# Side-chain replacements in a minibinder against a CHRD domain-containing protein

The target is a CHRD domain-containing protein from Actinomycetota.

Target sequence: MPAPPSTAWLLVGALLLAGCGSASSSSSGTSTASTQTTTGPGASTALGFEGVSLEQGPALAPASTTQTGSIDGIRCGATEQVAYHIHAHLAVFVNGTLRALPAGVGIPGSTAELTSKGPVAAGGQCYYWLHTHAPDGVIHVESPTQRIYTLGEFFDEWHQPLSANRVAGTSGKVTAILNGKPWGGDPRSIPLSPHAVIQLSVGAPAVPFQSVNWAQTQL

Starting minibinder: MEILELNEAAPGFDSSFKIYLKIFADRNGIPHGKSVNLGAVSRRKRRKFLRYARRLIREYEAQ

This is the structural model for those sequences.
């Protein structure tokens, strides 16, 4: 168990995170107000609870509602495991339009609660080691065993297909980018490494790489 | 008074613990972003938040 702070000073600060706006394609300008107005293709300048921009638009697929047993050697436990605790980010564009990664993937029985910072699935029946809490693209890797987990394993927990020609219910050529570099191999093998930024485009146009500002998060 | 910091390096404070604290702040009109901002709220709201946080810590320690 971590020791909570035993002596009291409150962290004081109105931390208005200047959202990194995903601007529209060209000359989006700086006229966007501090109110976090959305200016890009399905992307938002509004930050969720995790300090990452909320994804706008329809979900790529619903979060799984029930699961049983181990999936790819990954168990579903009553608590989140913290022996190995990292975060990666996935964005999926279908014909140039962002499709949201829903809250509650890998948390069977979870219900997303609507908050002033978007929907949040804090918990459910159990936690698979790869899971999501918000529609912000963040994949949590919280496991008892340090190894390289893959995007394919995340999709297996989600019960959604992933291949060179399909992402969930959408079919077309898949263009993958990992940390700004083209990924030429099987998208199922893409590693969920610490702060990995993974971007998939299904069909055309392929979307240029969009980075994640991890420094403004506690991830 | 104990200072409660949400950071990703705290062992045993998993993502759900931090999220429950932020949901509580949100429901009670307490500003939050990277951290929960207790400096701009009344003493009553601050005490309410800290009471909840201490309860969550006790629940985690009992697991």

All structures and binding effects are computed rather than measured, and they may be mistaken.

(1) The first mutant of the binder is R27M/S35A. R27, in helix 1, forms a salt bridge with target E113, while S35, in strand 2, has no stable contact. With these replacements, predicted affinity falls, and the starting design remains the incumbent. The mutant cannot be placed reliably on the target. Loss of the charge pair is a plausible cause, although its effect cannot be separated from that of S35A.

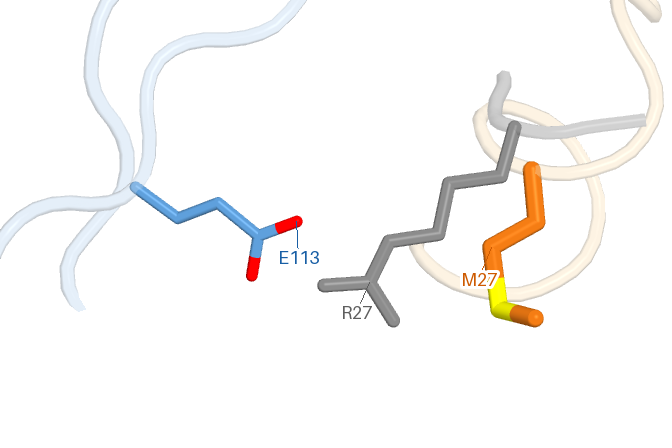
R27M is overlaid on the earlier pose near target E113, with the old side chain gray, the new one orange and the target blue. Dashes in these pictures mark polar contacts in a single prediction; some don't hold up in repeat predictions, and the text doesn't count them.

(2) P11F/I23E replaces a loop proline that makes no lasting contact and a helix 1 isoleucine that rests against target F49. The pair rates as a loss for predicted binding and is dropped. No dependable bound structure emerges. A carboxylate would be a poor substitute for a hydrocarbon against an aromatic ring, but removing the proline could also loosen the binder's loop.

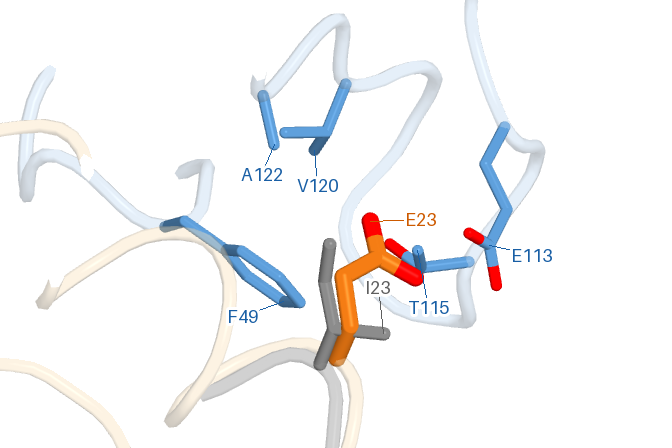
I23E is overlaid on the earlier pose among target F49, E113, T115, V120 and A122.

(3) Y20R changes a helix 1 tyrosine that lies against target A122. The replacement is expected to make the binder inferior to the incumbent. Its position on the target becomes uncertain, which suggests that a flexible, charged side chain serves less well than a broad ring over this small nonpolar residue.

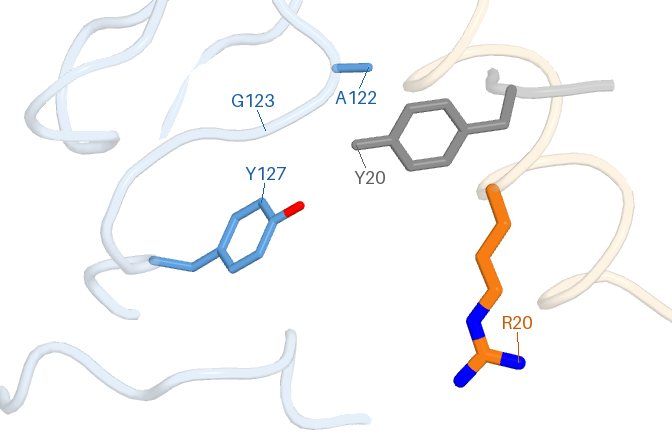
Y20R is overlaid on the earlier pose beside target A122, G123 and Y127.

(4) D14P alters the loop just before helix 1, where the aspartate touches target E80 despite their shared negative charge. This mutant shows reduced predicted binding and is set aside. With no reliable complex to inspect, contacts do not explain the result; any relief of repulsion is apparently insufficient in this sequence.

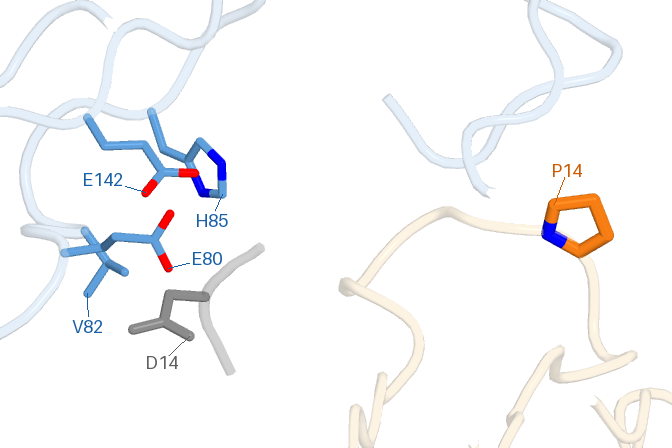
D14P is overlaid on the earlier pose near target E80, V82, H85 and E142.

(5) Y20I/L50V replaces the tyrosine over target A122 along with a helix 2 leucine that has no persistent contact. Modelled affinity drops, and the incumbent stays. The binding geometry is again unresolved. Together with mutant 3, this hints that position 20 benefits from the tyrosine ring, though L50V may contribute through the binder's own packing.

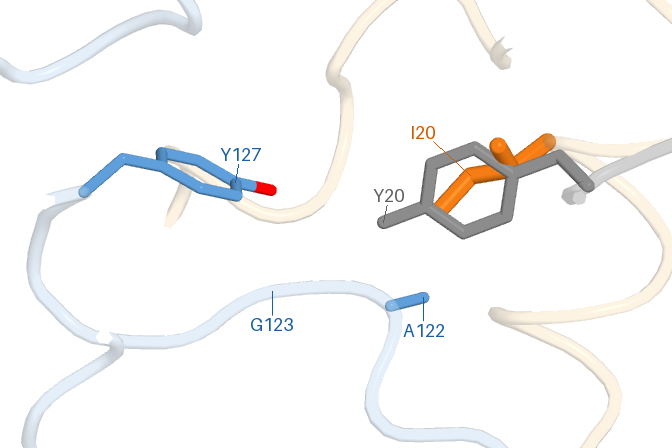
Y20I is shown with target A122, G123 and Y127.

(6) K22L/I23L changes neighboring helix 1 residues that both lean on target F49, with K22 also hydrogen bonding to its backbone. The combination counts as a setback for predicted binding and is not kept. No trustworthy placement is obtained. A leucine side chain cannot supply the lysine's hydrogen bond, and altered branching at position 23 may fit the ring less well; either could be responsible.

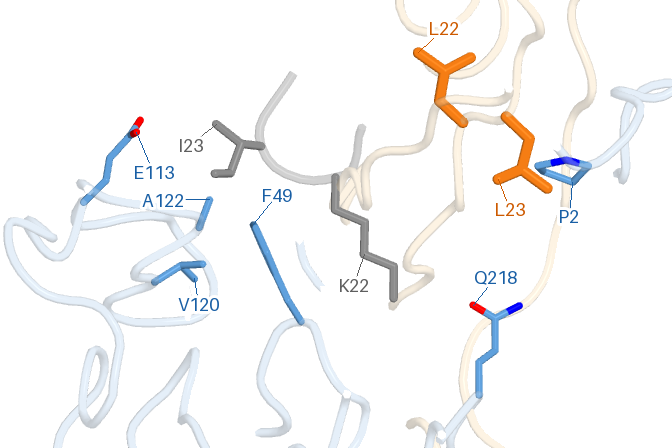
K22L/I23L is overlaid on the earlier pose near target F49, V120, A122 and Q218.

(7) I3L/S15D pairs a replacement in strand 1, where I3 has no regular partner on the target, with one in helix 1, where S15 hydrogen bonds to target H85, H140 and E142. In predicted binding the mutant is far superior to the incumbent, and both replacements are carried forward. The binder shifts, and D15 hydrogen bonds to H85, H87 and H140 on the target's strands while making a backbone hydrogen bond with target E142. L3 grazes target W9 and L16, and binder Y60 meets target P4. A carboxylate is a good acceptor for clustered histidines, which may outweigh the nearby negative charge of target E142. That is the likelier explanation, although S15D is not tested alone.

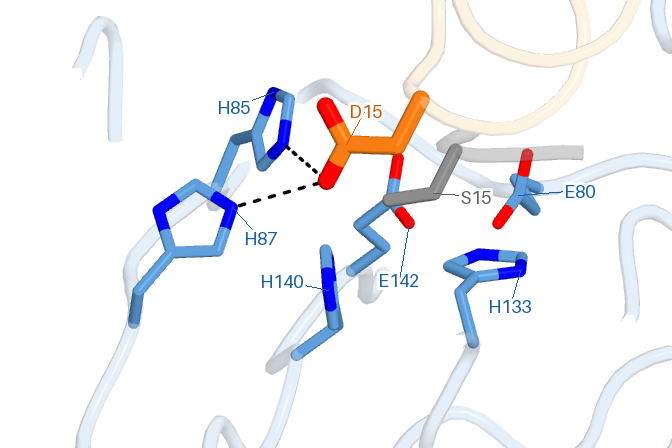
S15D is shown with target H85, H87, H133, H140, E80 and E142.

(8) A10F/F13Y modifies the loop ahead of helix 1, where A10 has no stable contact and F13 sits against target W9. The mutant shows improved computed binding and becomes the incumbent. In an adjusted orientation, F10 brushes target V12 and Y13 rests on target A8. Binder N7 gains a hydrogen bond to the backbone of target Q218, and binder I57 reaches target V12, while binder Y60 leaves target P4. The benefit may come from this overall reseating and cannot be assigned to either replacement.

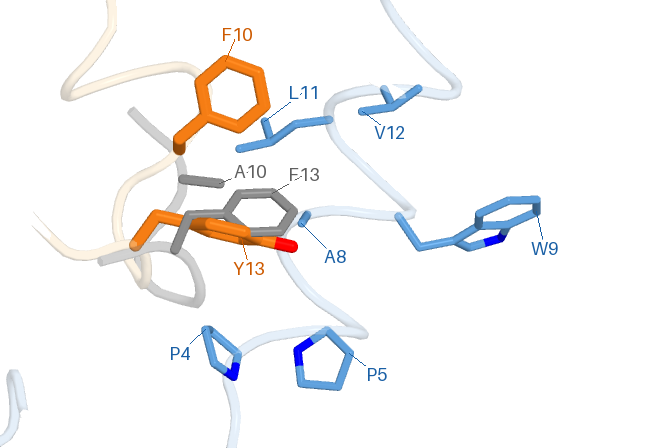
A10F/F13Y is shown with target P4, A8, W9, L11 and V12.

(9) F10R/Y20F replaces the phenylalanine that skims target V12 and removes the hydroxyl from the tyrosine on target A122. Through these changes predicted affinity falls sharply, so neither is retained. R10 finds no lasting partner, F20 contacts target L16 and A122, and the repositioned binder loses the bond from N7 to target Q218. Arginine may suit the nonpolar stretch around target V12 poorly, or position 20 may need the whole tyrosine, hydroxyl included.

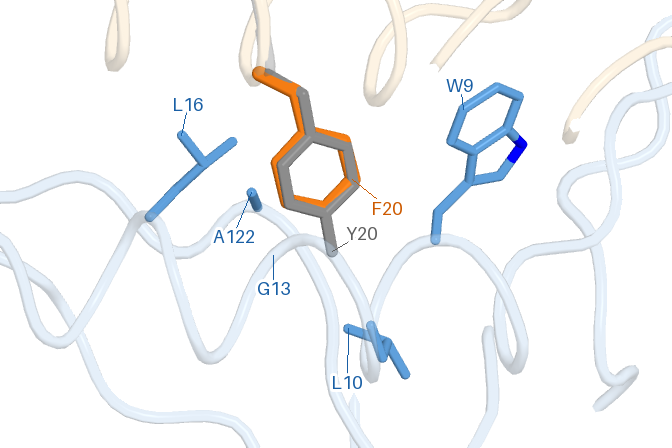
Y20F is shown near target W9, L16 and A122, with the earlier binder overlaid on the mutant's pose.

(10) D15K reverses the charge of the residue that hydrogen bonds to target H85, H87 and H140 and lies close to target E142. It rates as a heavy loss for predicted binding, and D15 stays. K15 forms a salt bridge with target E142 and still bonds to target H140, but not to the other histidines. As the binder moves, its I23 gains target T115 and V120, its S16 loses a hydrogen bond to target E80 and contact with target Y127, and its N7 releases target Q218. Satisfying the histidine cluster appears to matter much more than pairing with the adjacent glutamate.

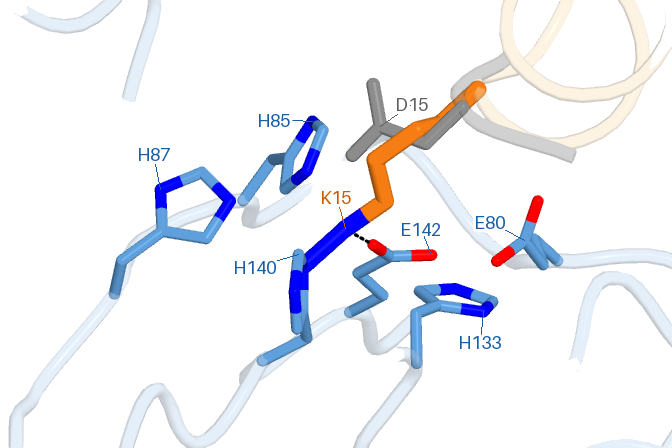
D15K is shown with target H85, H87, H133, H140, E80 and E142.

(11) E2L/E8D changes two loop glutamates: E2 has no consistent contact, and E8 only grazes target L11. The pair is expected to leave the binder far inferior to the incumbent and is discarded. No credible bound arrangement is found, and the sparse contacts of the original residues do not explain so large an effect.

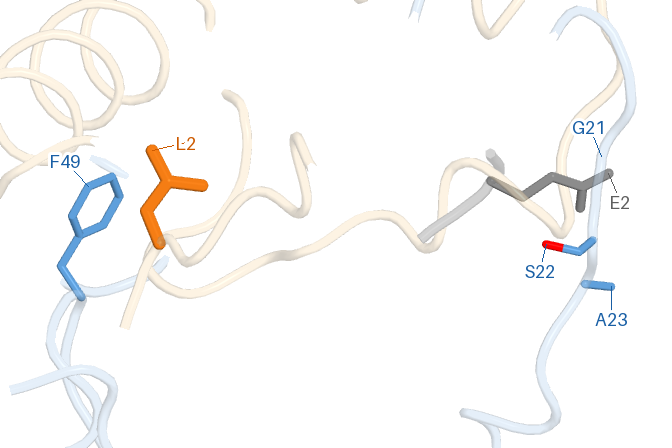
E2L is overlaid on the earlier pose near target G21, S22, A23 and F49.

(12) S16H/F17K acts early in helix 1. S16 hydrogen bonds to target E80 and Y127 and tucks against the latter, while F17 lightly touches target E80. The mutant shows greatly reduced predicted binding and is not adopted. Its placement is uncertain. Histidine may be too bulky for the serine's niche, although exchanging phenylalanine for lysine could also disturb the binder's fold.

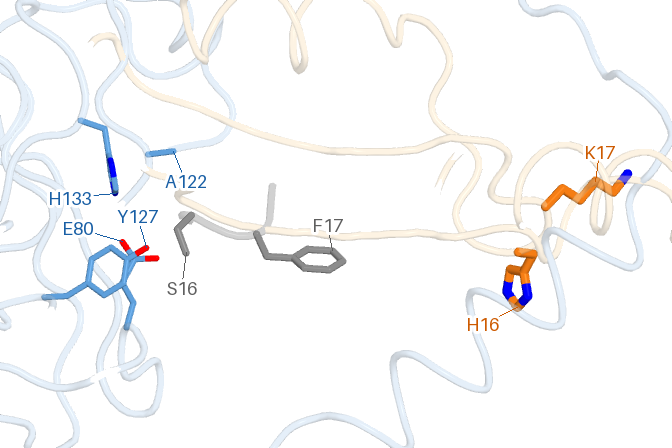
S16H/F17K is overlaid on the earlier pose among target E80, A122, Y127 and H133.

(13) D15H/H32Q replaces the aspartate at the target's histidine cluster and a loop histidine that lies against target F49 and K117, with a backbone hydrogen bond to the latter. Modelled affinity declines steeply, and the incumbent stands. H15 touches target H133 and H140, but its hydrogen bonds go to target E50 and E80. Q32 keeps only target F49, and binder I23 slides from that ring to target V120. As with lysine, losing the carboxylate at position 15 probably hurts, and H32Q may add to the cost.

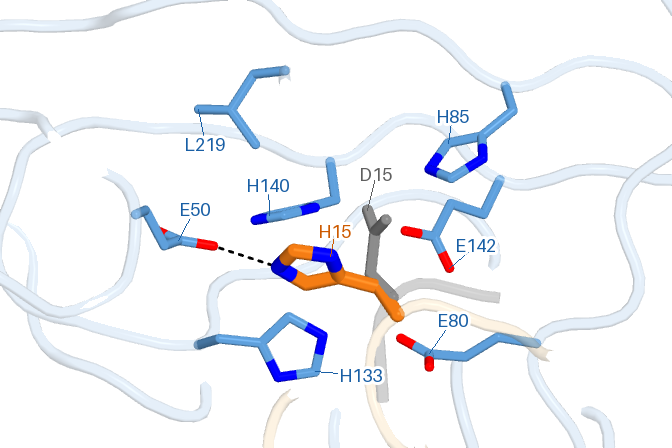
D15H is shown with target E50, E80, H85, H133, H140 and E142.

(14) E2H changes only the loop glutamate near the binder's N terminus, which does not engage the target steadily. It is about neutral for predicted binding and is not carried forward. H2 likewise has no stable contact. Glutamate thus seems dispensable here, so the loss in mutant 11 may reflect E8D, leucine in particular, or their combination.

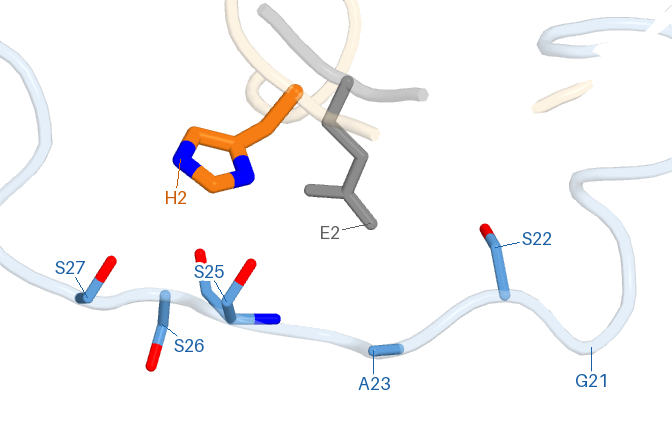
E2H is shown with target G21, S22, A23, S25, S26 and S27.

(15) K22R exchanges the helix 1 lysine that touches target F49 and hydrogen bonds to its backbone. The replacement is predicted to make the binder superior to the incumbent, which it succeeds. R22 preserves both interactions in a shifted complex, while binder H32 loses its backbone hydrogen bond to target K117. The flat guanidinium group may be better suited to meeting a ring and a carbonyl together, but the contacts alone do not account for the gain.

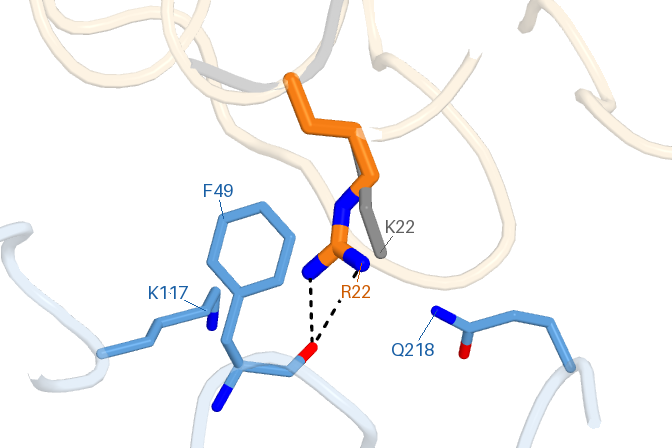
K22R is shown near target F49, K117 and Q218, with the earlier binder overlaid on the mutant's pose.

(16) R27E/H32F reverses the charge that pairs with target E113 and replaces the histidine beside target F49 and K117. This mutant shows weaker computed binding and is left behind. F32 retains both neighbors, whereas E27 has no salt bridge and merely brushes target L16 and G19. The binder moves, so that I19 leaves target F49, R22 loses its bond to that residue's backbone, and D26 leaves target T115. Both mutants lacking R27 fare worse, which points to the salt bridge, although neither isolates it.

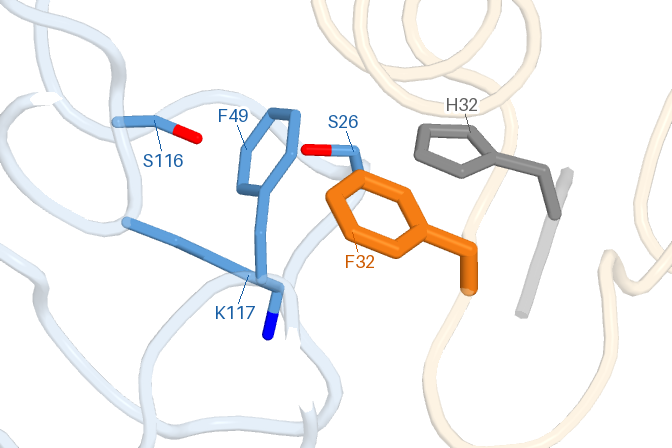
H32F is shown with target S26, F49, S116 and K117.

(17) D14P is now made in the current incumbent, where the loop aspartate still sits against the like-charged target E80. Predicted affinity rises, and the replacement is kept. The binder resettles, with P14 touching target E80 without the repulsion. Because the same replacement is unfavorable in mutant 4, its value depends on the rest of the sequence. Perhaps a rigid, neutral residue helps only once the adjacent D15 anchors the helix, though other intervening replacements could matter too.

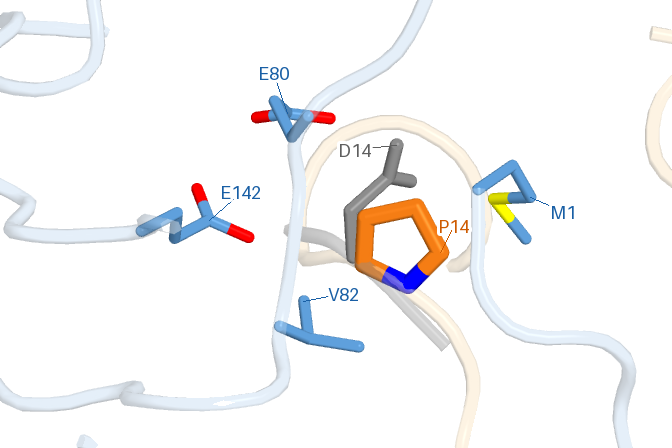
D14P is shown near target M1, E80, V82 and E142, with the earlier binder overlaid on the mutant's pose.

(18) K34H replaces a loop lysine that runs along target Q216, T217 and Q218 and hydrogen bonds to target A215 and Q218. The change rates as roughly neutral for predicted binding, and the incumbent is retained. After a shift, H34 bonds to target Q218 and the backbone of target Q216. Binder N7 trades its bond to the backbone of target Q218 for one to the side chain, binder S16 bonds to target Y127, and binder L50 meets target L16. The gains and losses seem to balance.

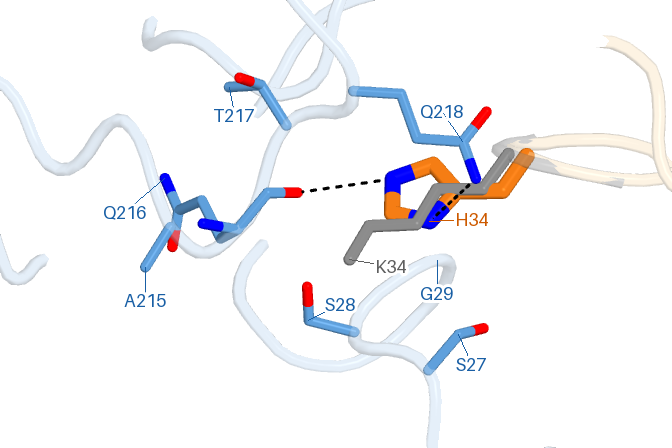
K34H is shown with target A215, Q216, T217 and Q218.

The best design overall is mutant 17, which carries I3L/A10F/F13Y/D14P/S15D/K22R. It has a confidently modelled interface and is predicted to bind far better than the starting minibinder.

Final sequence: MELLELNEAFPGYPDSFKIYLRIFADRNGIPHGKSVNLGAVSRRKRRKFLRYARRLIREYEAQ

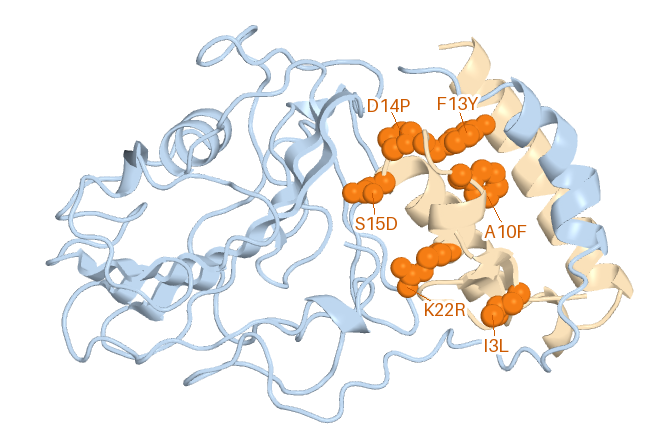
The whole final complex is shown with the target pale blue, the binder pale orange and the side chains that differ from the start as orange spheres.

The predictions favor an interface carried by binder helix 1. At its start they favor aspartate at position 15, facing target H85, H87 and H140, and a small hydrogen-bonding residue such as serine at position 16, against target E80 and Y127. Proline at position 14 is preferred beside target E80, but only in the later sequence that includes D15.

Further along, the preferred binder covers target F49, V120 and A122 with nonpolar I19 and I23 and the ring of Y20. Arginine is favored over lysine at position 22, next to target F49, while D26 hydrogen bonds to target S116 and R27 pairs with target E113. Support for I19 and D26 comes from modelled contacts alone, and positions 16, 23 and 27 are varied only in double mutants. Outside the helix, binder H32 lies against target F49 and K117, and polar N7 and K34 hold the target's C-terminal end. Histidine is tolerated at binder positions 2 and 34.

The predictions argue most directly against lysine at position 15 and arginine at position 20. With less certainty, they also disfavor histidine at 15, isoleucine or phenylalanine at 20, bulk at 16, a negative charge at 23 and loss of the positive charge at 27.